Reading a nanobody interface on a PqqD family protein

The nanobody covers a patch of helices and loops on its target, a PqqD family protein from Mycoplasmatota. Aromatic and aliphatic side chains lie there among polar and charged ones. All structures and binding effects described here come from computation, and none is an experimental measurement.

Target sequence: MKIKSDYVIKSIGEDIVVVPVKDEAVRFNGIISLNKTGQFLFKTLQNYDLEEGDLLKIVLDTYDVDEARAKKDIHTFIKKCQKHGLFN

Starting nanobody: QVQLVESGGGLVQAGGSLRLSCAASGATGSIKAMTWFRQAPGKEREFVAAVLLLLGKTTYLPSVKGRFTISRDNAKNTVYLQMSSLKPEDTAVYYCGGALLPFAFDPNSINYWGQGTQVTVSS

Backbone model:
Amino acid sequence: MKIKSDYVIKSIGEDIVVVPVKDEAVRFNGIISLNKTGQFLFKTLQNYDLEEGDLLKIVLDTYDVDEARAKKDIHTFIKKCQKHGLFN
Amino acid sequence: QVQLVESGGGLVQAGGSLRLSCAASGATGSIKAMTWFRQAPGKEREFVAAVLLLLGKTTYLPSVKGRFTISRDNAKNTVYLQMSSLKPEDTAVYYCGGALLPFAFDPNSINYWGQGTQVTVSS
Repeated sequence: MKIKSDYVIKSIGEDIVVVPVKDEAVRFNGIISLNKTGQFLFKTLQNYDLEEGDLLKIVLDTYDVDEARAKKDIHTFIKKCQKHGLFN
Repeated sequence: QVQLVESGGGLVQAGGSLRLSCAASGATGSIKAMTWFRQAPGKEREFVAAVLLLLGKTTYLPSVKGRFTISRDNAKNTVYLQMSSLKPEDTAVYYCGGALLPFAFDPNSINYWGQGTQVTVSS
């Protein structure tokens, strides 16, 4: 899984949202908001082609967090990205 | 702190090869990714390649994919950029970078920089 380079994160007020960068390919339709975990996963998946288990290892290496919660958050994030067509 | 020292730059004919080295020293244990960037005169630093140290995963600038290979020697604490099929547009100062997070594409995410090594590719 790798997130398309056609998307970036922007701060709008206190929200962090995913927006596309290509004008000819994009209509603003459906805002995707991210929490801090989502921002980390988004940036990581723009850099590398990774599987779900790889993301878990990276999160646990970077943060002191509960493994079961991290698994759930990663799964939810991946489903959101799949639903919105963010993966290459 | 962390010190990064690049070496291996020089003058090479188009179609030739070079191997750049980046020796890391100091408190390197917090580094999560090692990167190569390049800067041609009058241009911004451009991402070239990165390796995520935890998993050995790599990523490349599309125009260098298949020609350049980033690799790591953990025993020597050294990262390499093997450059093949070099073109005149590859001419730049090449910088090694170290990041405390897995993010490698944005130069502002890089926490440590080397001094740079010049690569000149003649036609």

Numbering runs sequentially along each chain, without an antibody scheme. At the start, binder K32 in CDR1 forms a salt bridge with target D61. CDR2 meets the target's Y48, L50 and the helix carrying D54, K57, I58 and D61, while CDR3 lies along target residues from F40 to Y48. Every swap is in the binder, and each step is compared with the baseline, the best design so far.

Step 1. What does A50V/L55K/P102L do across CDR2 and CDR3?

Prediction: The modelled interaction gets much weaker. Originally, binder A50 grazes target Y48, L55 rests against target D54 and I58, and P102 meets target F40 while its backbone hydrogen-bonds to Y48. The variant has no reliable placement on the target, so the damage cannot be traced to any one swap.

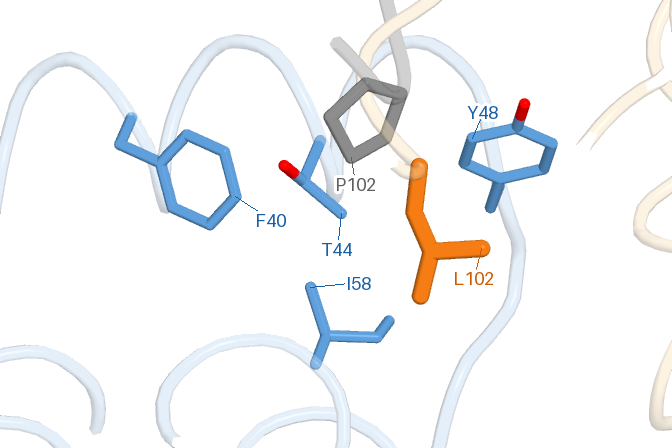
P102L near target F40, T44, Y48 and I58, with the old side chain gray, the new one orange and target residues blue. In every panel, a dashed line is a polar contact in that particular model; the text goes by what most predictions agree on, which may be fewer bonds.

Step 2. How does the binder respond to A33D/L54R, in CDR1 and CDR2?

Prediction: Expected affinity is about unchanged. Binder D33 hydrogen-bonds to target Y48, which alanine only brushes. However, R54 keeps just D61 from leucine's contacts with target K57, I58 and D61, and binder P102 loses its backbone bond to Y48. Gains and losses may cancel.

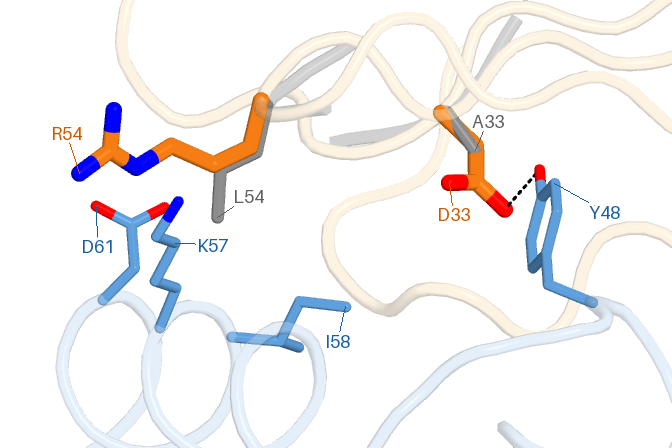
A33D/L54R with target Y48, K57, I58 and D61.

Step 3. What about L54R alone?

Prediction: This swap is expected to reduce affinity. Arginine again gives up target K57 and I58, and it touches D61 without forming a salt bridge. A nearby opposite charge does not guarantee a pairing. The comparison suggests that A33D compensates in step 2.

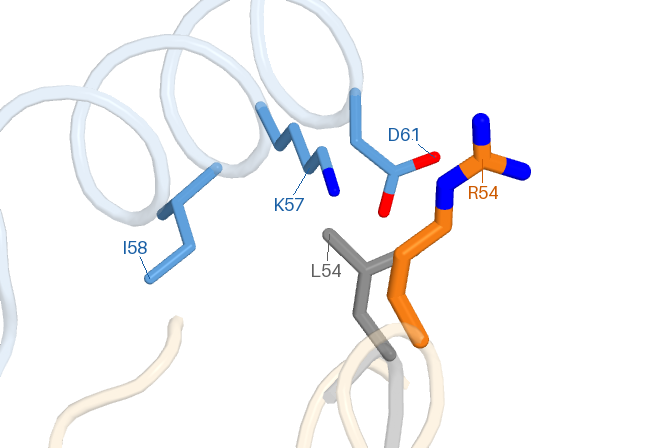
L54R beside target K57, I58 and D61.

Step 4. Does N108D in CDR3 change anything?

Prediction: The modelled interaction holds about steady. Neither asparagine nor aspartate keeps in contact with the target, so the added charge probably has nothing to act on. The starting design remains the baseline.

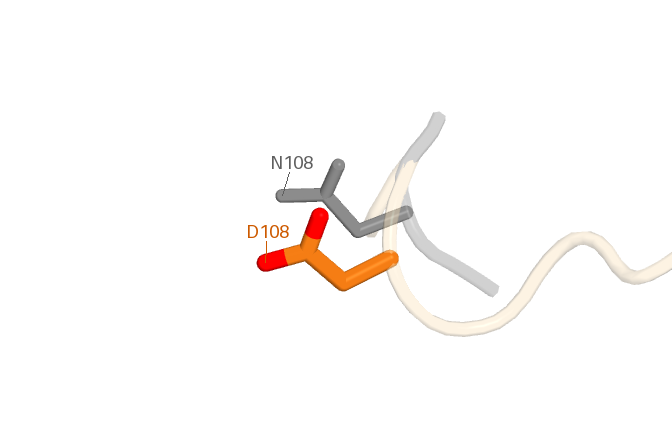
N108D, with no target residue close enough to draw.

Step 5. What follows from L52I/A104G, in CDR2 and CDR3?

Prediction: There is little change in expected affinity. Binder I52 retains leucine's contact with target Y48 but not with I58. G104 loses alanine's backbone hydrogen bond to target N47, perhaps because glycine loosens the loop. A neutral pair can conceal opposing effects, and neither swap is kept here.

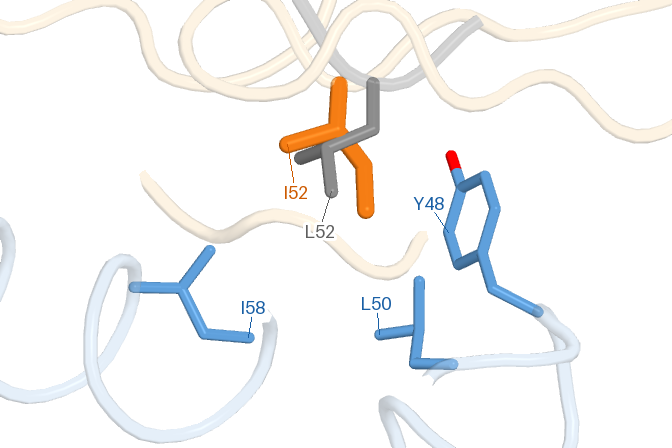
L52I among target Y48, L50 and I58.

Step 6. What happens with L52I/T58A/P102V?

Prediction: The modelled interaction gets stronger. Binder I52 trades target I58 for L50 while staying against Y48. In CDR3, V102 reaches target T44 and I58 in place of proline's F40, and keeps the backbone bond to Y48. Binder position 58 only skims Y48 either way. The branched side chains may fit this largely nonpolar surface better, though this step cannot divide the credit. All three swaps enter the baseline.

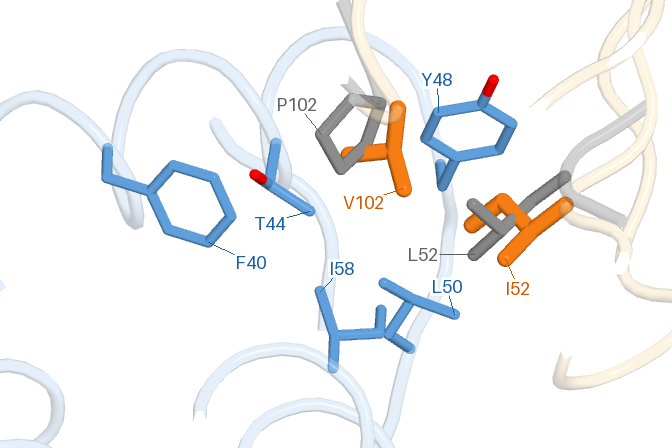
L52I and P102V with target F40, T44, Y48, L50 and I58.

Step 7. How does L55Y fare in CDR2?

Prediction: A large drop in affinity is expected. Binder L55 nestles against target D54, K57 and I58, whereas the tyrosine variant yields no dependable bound arrangement. A rigid ring may be too bulky for this spot on the helix.

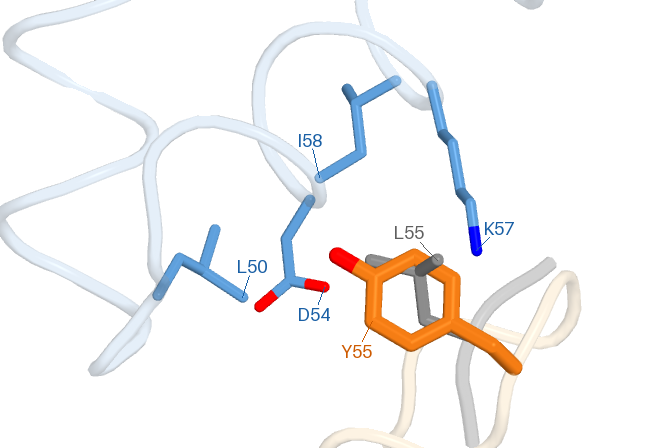
L55Y near target L50, D54, K57 and I58.

Step 8. What does L54W do next door?

Prediction: It weakens the modelled interaction. Tryptophan adds target I58 to leucine's current partners, K57 and D61. Meanwhile, binder L55 loses target K57, and binder T59 no longer nestles against target N47. The large ring may win its contact by shifting the rest of CDR2.

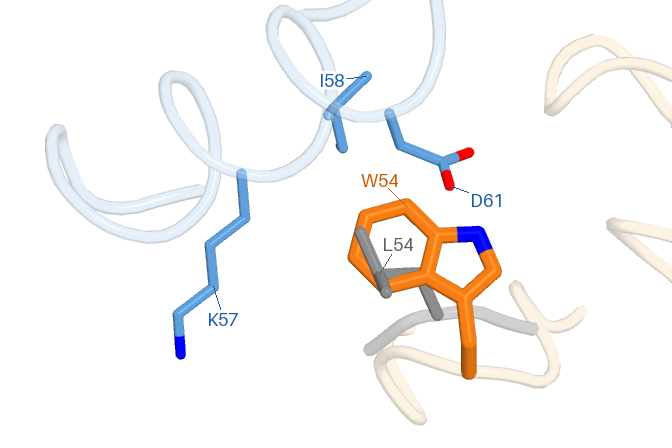
L54W beside target K57, I58 and D61.

Step 9. What if I52L restores the original residue?

Prediction: Expected affinity falls. Binder position 52 keeps target Y48 but switches from L50 back to I58, and binder L54 also regains I58. This single swap shows that the model prefers isoleucine in this background, plausibly because branching nearer the backbone suits the surface by Y48 and L50.

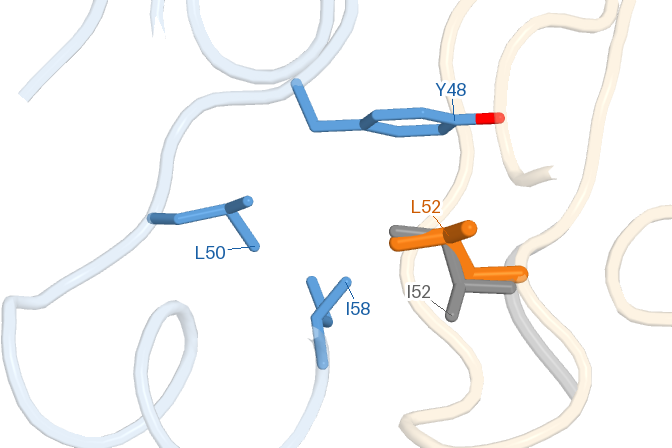
I52L among target Y48, L50 and I58.

Step 10. What comes of F105T in CDR3?

Prediction: The swap is expected to enhance affinity. Phenylalanine simply leans on target N47, while threonine keeps that contact and adds a hydrogen bond. A small hydroxyl-bearing side chain seems a better partner for this polar residue than an aromatic ring. T105 joins the baseline.

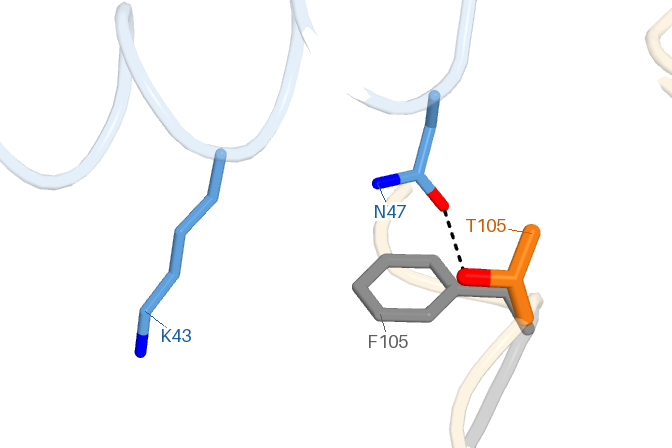
F105T with target K43 and N47.

Step 11. What is the effect of I52M/L55G/F103E?

Prediction: The modelled interaction becomes far weaker. Binder M52 adds target I58 to Y48 and L50, but G55 loses leucine's hold on the target helix. In CDR3, E103 retains only K43 from phenylalanine's contacts with target F40, K43 and T44. Removing two hydrophobic side chains is a likely cause, although their shares are unknown.

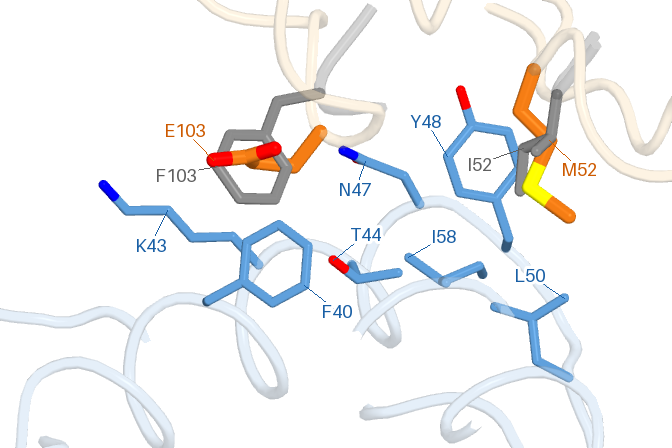
I52M and F103E with target F40, K43, T44, N47, Y48, L50 and I58.

Step 12. Where does K57Q/L101G lead, in CDR2 and CDR3?

Prediction: Affinity is expected to fall sharply. Binder Q57 stays against target L50 and gains a hydrogen bond to the backbone of D49. G101 loses leucine's light touch on target F40 and T62, and binder V102 loses side-chain contact with target T44 and Y48. Glycine may unsettle CDR3, but the lost positive charge could also matter.

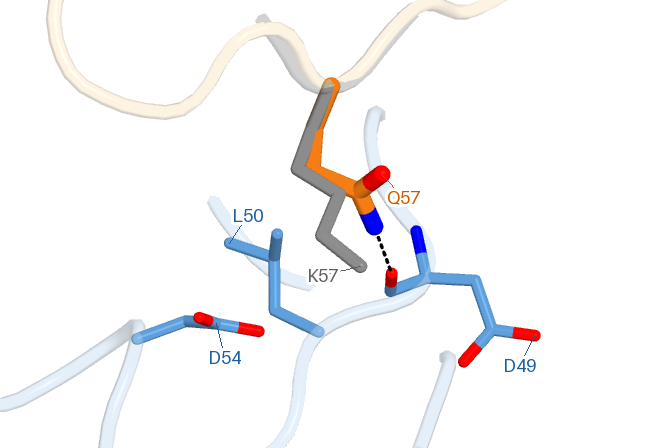
K57Q beside target D49, L50 and D54.

Step 13. How does L101D/A104V play out within CDR3?

Prediction: The modelled interaction gets weaker. Binder D101 only grazes target F40 and loses leucine's slight contact with T62. V104, like alanine, just brushes target N47 and Y48, and binder I52 loses target L50. A carboxylate may be unwelcome beside F40, though these small contact changes explain little.

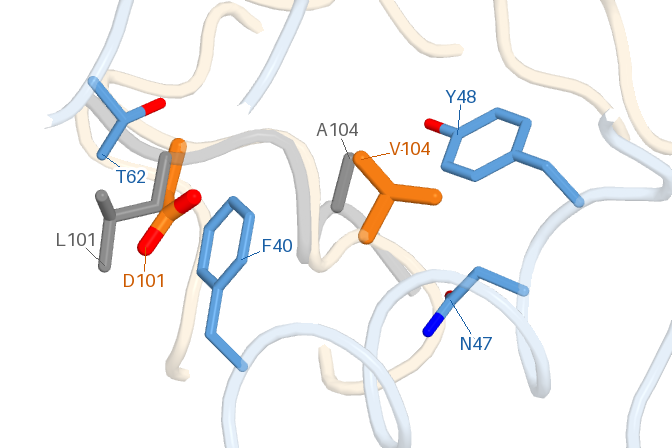
L101D/A104V with target F40, N47, Y48 and T62.

Step 14. What do the aromatic swaps L101F/V102Y do?

Prediction: Together they are expected to reduce affinity. Binder F101 has no lasting target contact. Y102 reaches target F40, keeps I58 and hydrogen-bonds to D61, but gives up valine's snug contact with T44 and Y48, although the backbone bond to Y48 survives. The new hydrogen bond may not repay a poorer fit.

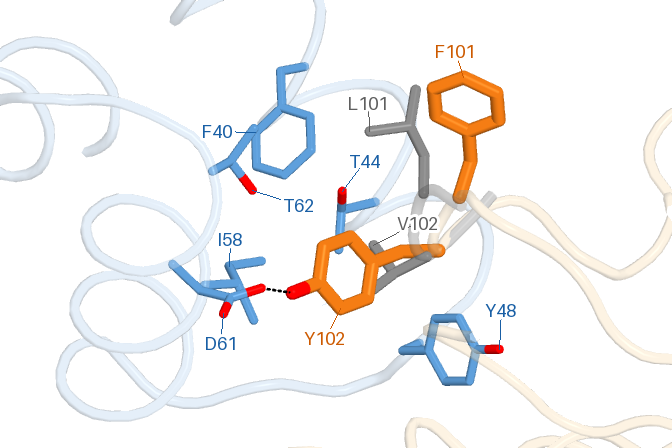
L101F/V102Y with target F40, T44, Y48, I58, D61 and T62.

Step 15. What about A33G/L54I?

Prediction: Modelled binding stays roughly level. Binder G33 loses a faint contact with target Y48, and I54 keeps target D61 but not K57. Binder V102 lets go of Y48, while it and L101 settle against target F40, which may offset the losses. The baseline stays as it is.

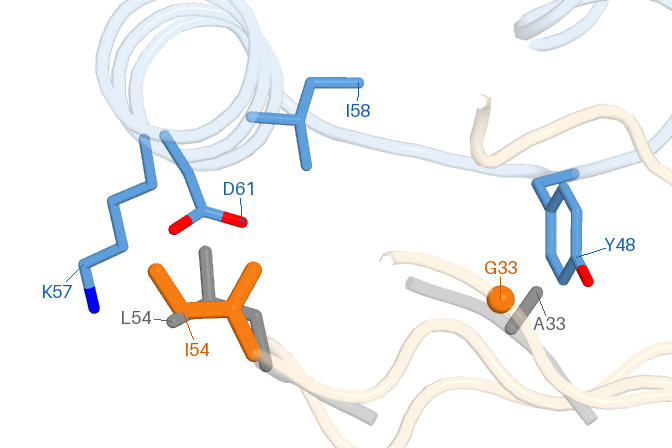
A33G/L54I with target Y48, K57, I58 and D61.

Step 16. What results from T59F/F103E, in CDR2 and CDR3?

Prediction: The modelled interaction weakens greatly. Binder F59 lies against target Y48 and L50 but cannot supply threonine's hydrogen bond to the N47 backbone. E103 abandons target F40 and T44 and scarcely reaches K43, despite their opposite charges. Both steps containing F103E fare very poorly, which points toward that swap without isolating it.

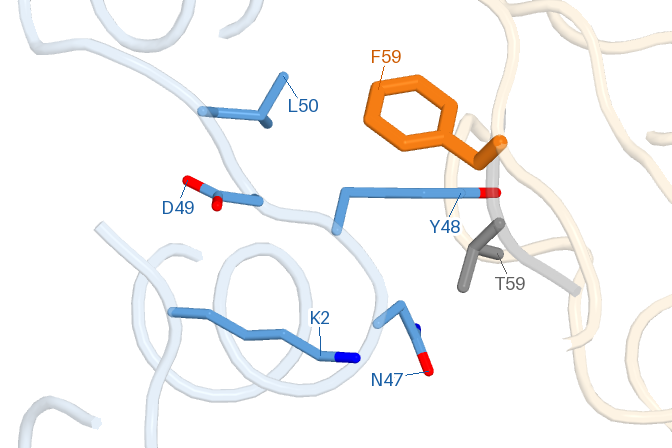
T59F near target K2, N47, Y48, D49 and L50.

Step 17. How does I52L/V102P/T105R compare?

Prediction: Lower affinity is expected. Binder L52 again exchanges target L50 for I58, and P102 returns to target F40, leaving T44 and I58. R105 loses threonine's hydrogen bond to target N47 and brings a positive charge close to target K2. Each change could contribute, and I52L is already unfavorable alone in step 9.

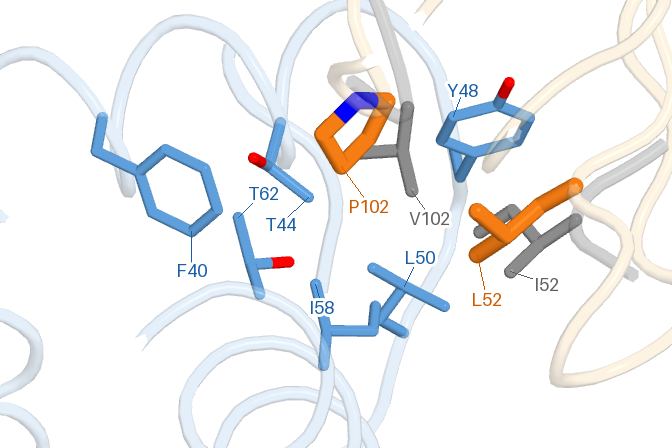
I52L and V102P with target F40, T44, Y48, L50, I58 and T62.

Step 18. What does K57R/S109E bring to CDR2 and CDR3?

Prediction: The modelled interaction strengthens. The baseline's lysine only rests against target L50. Binder R57 keeps that contact, hydrogen-bonds to the backbone of target D49 and forms a salt bridge with target D54, as suits its broad, charged tip. E109 lightly touches target K43, where serine has no steady partner. Binder L101 also settles against target F40, and F103 gains a backbone bond to target N47, although I52 loses target L50. Arginine is the likelier contributor, but neither swap is tested alone. Both enter the baseline.

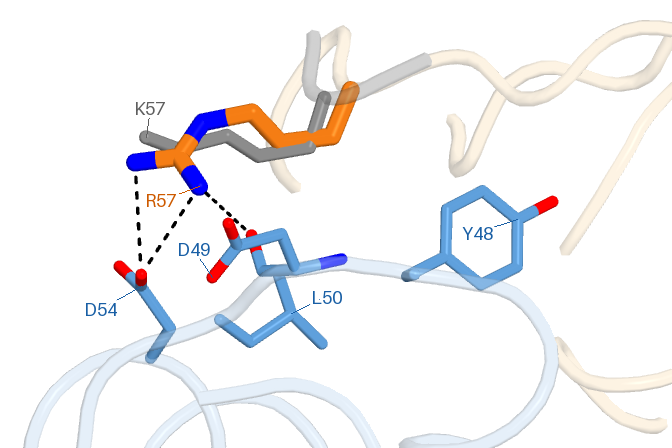
K57R beside target Y48, D49, L50 and D54.

Step 19. What happens with A58L/L101I?

Prediction: The pair is expected to reduce affinity greatly. Binder L58, like alanine, only skims target Y48, while I101 loses leucine's contact with target F40. Binder E109 gains a salt bridge to target K43, yet this does not rescue the design. Losing F40 may matter, but the contacts do not fully explain so large a drop.

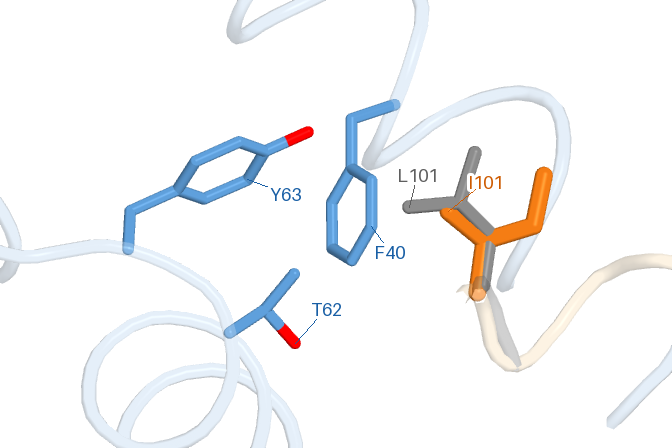
L101I near target F40, T62 and Y63.

The best design overall comes from step 18 and carries L52I/K57R/T58A/P102V/F105T/S109E. Its interface is modelled with confidence, and its predicted binding is far stronger than that of the starting nanobody.

Final nanobody: QVQLVESGGGLVQAGGSLRLSCAASGATGSIKAMTWFRQAPGKEREFVAAVILLLGRATYLPSVKGRFTISRDNAKNTVYLQMSSLKPEDTAVYYCGGALLVFATDPNEINYWGQGTQVTVSS

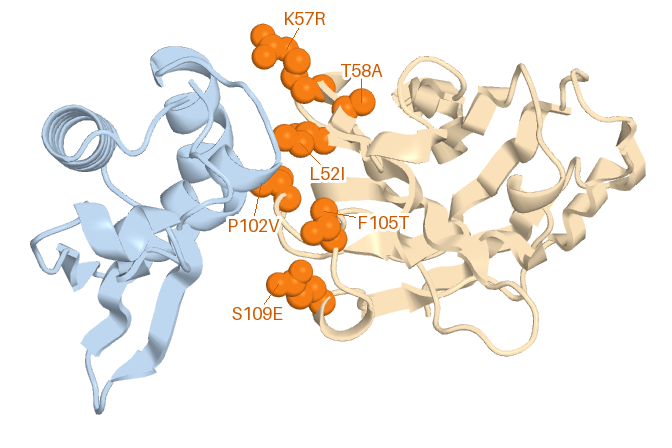
The whole final complex, with the target pale blue, the binder pale orange and side chains that differ from the start shown as orange spheres.

For this target, the predictions favor a hydrophobic center with well-fitted side chains. In CDR2, that means binder I52 against target Y48, with L54 and L55 along the helix from target D54 to D61. In CDR3, it means V102 against target T44 and I58, with L101 and F103 at target F40. The support for these CDR3 choices comes from combined swaps and is less direct.

Around that center, the predictions favor polar groups with specific partners. Binder T59 and T105 hydrogen-bond to target N47, R57 bridges target D49 and D54, and K32, never varied, pairs with target D61.

The predictions argue against arginine or tryptophan at binder position 54, tyrosine at 55 and leucine at 52. More tentatively, they discourage glutamate at 103, arginine at 105 and replacing L101 or T59. An added contact or hydrogen bond is not enough on its own, so check what the neighboring residues lose in exchange.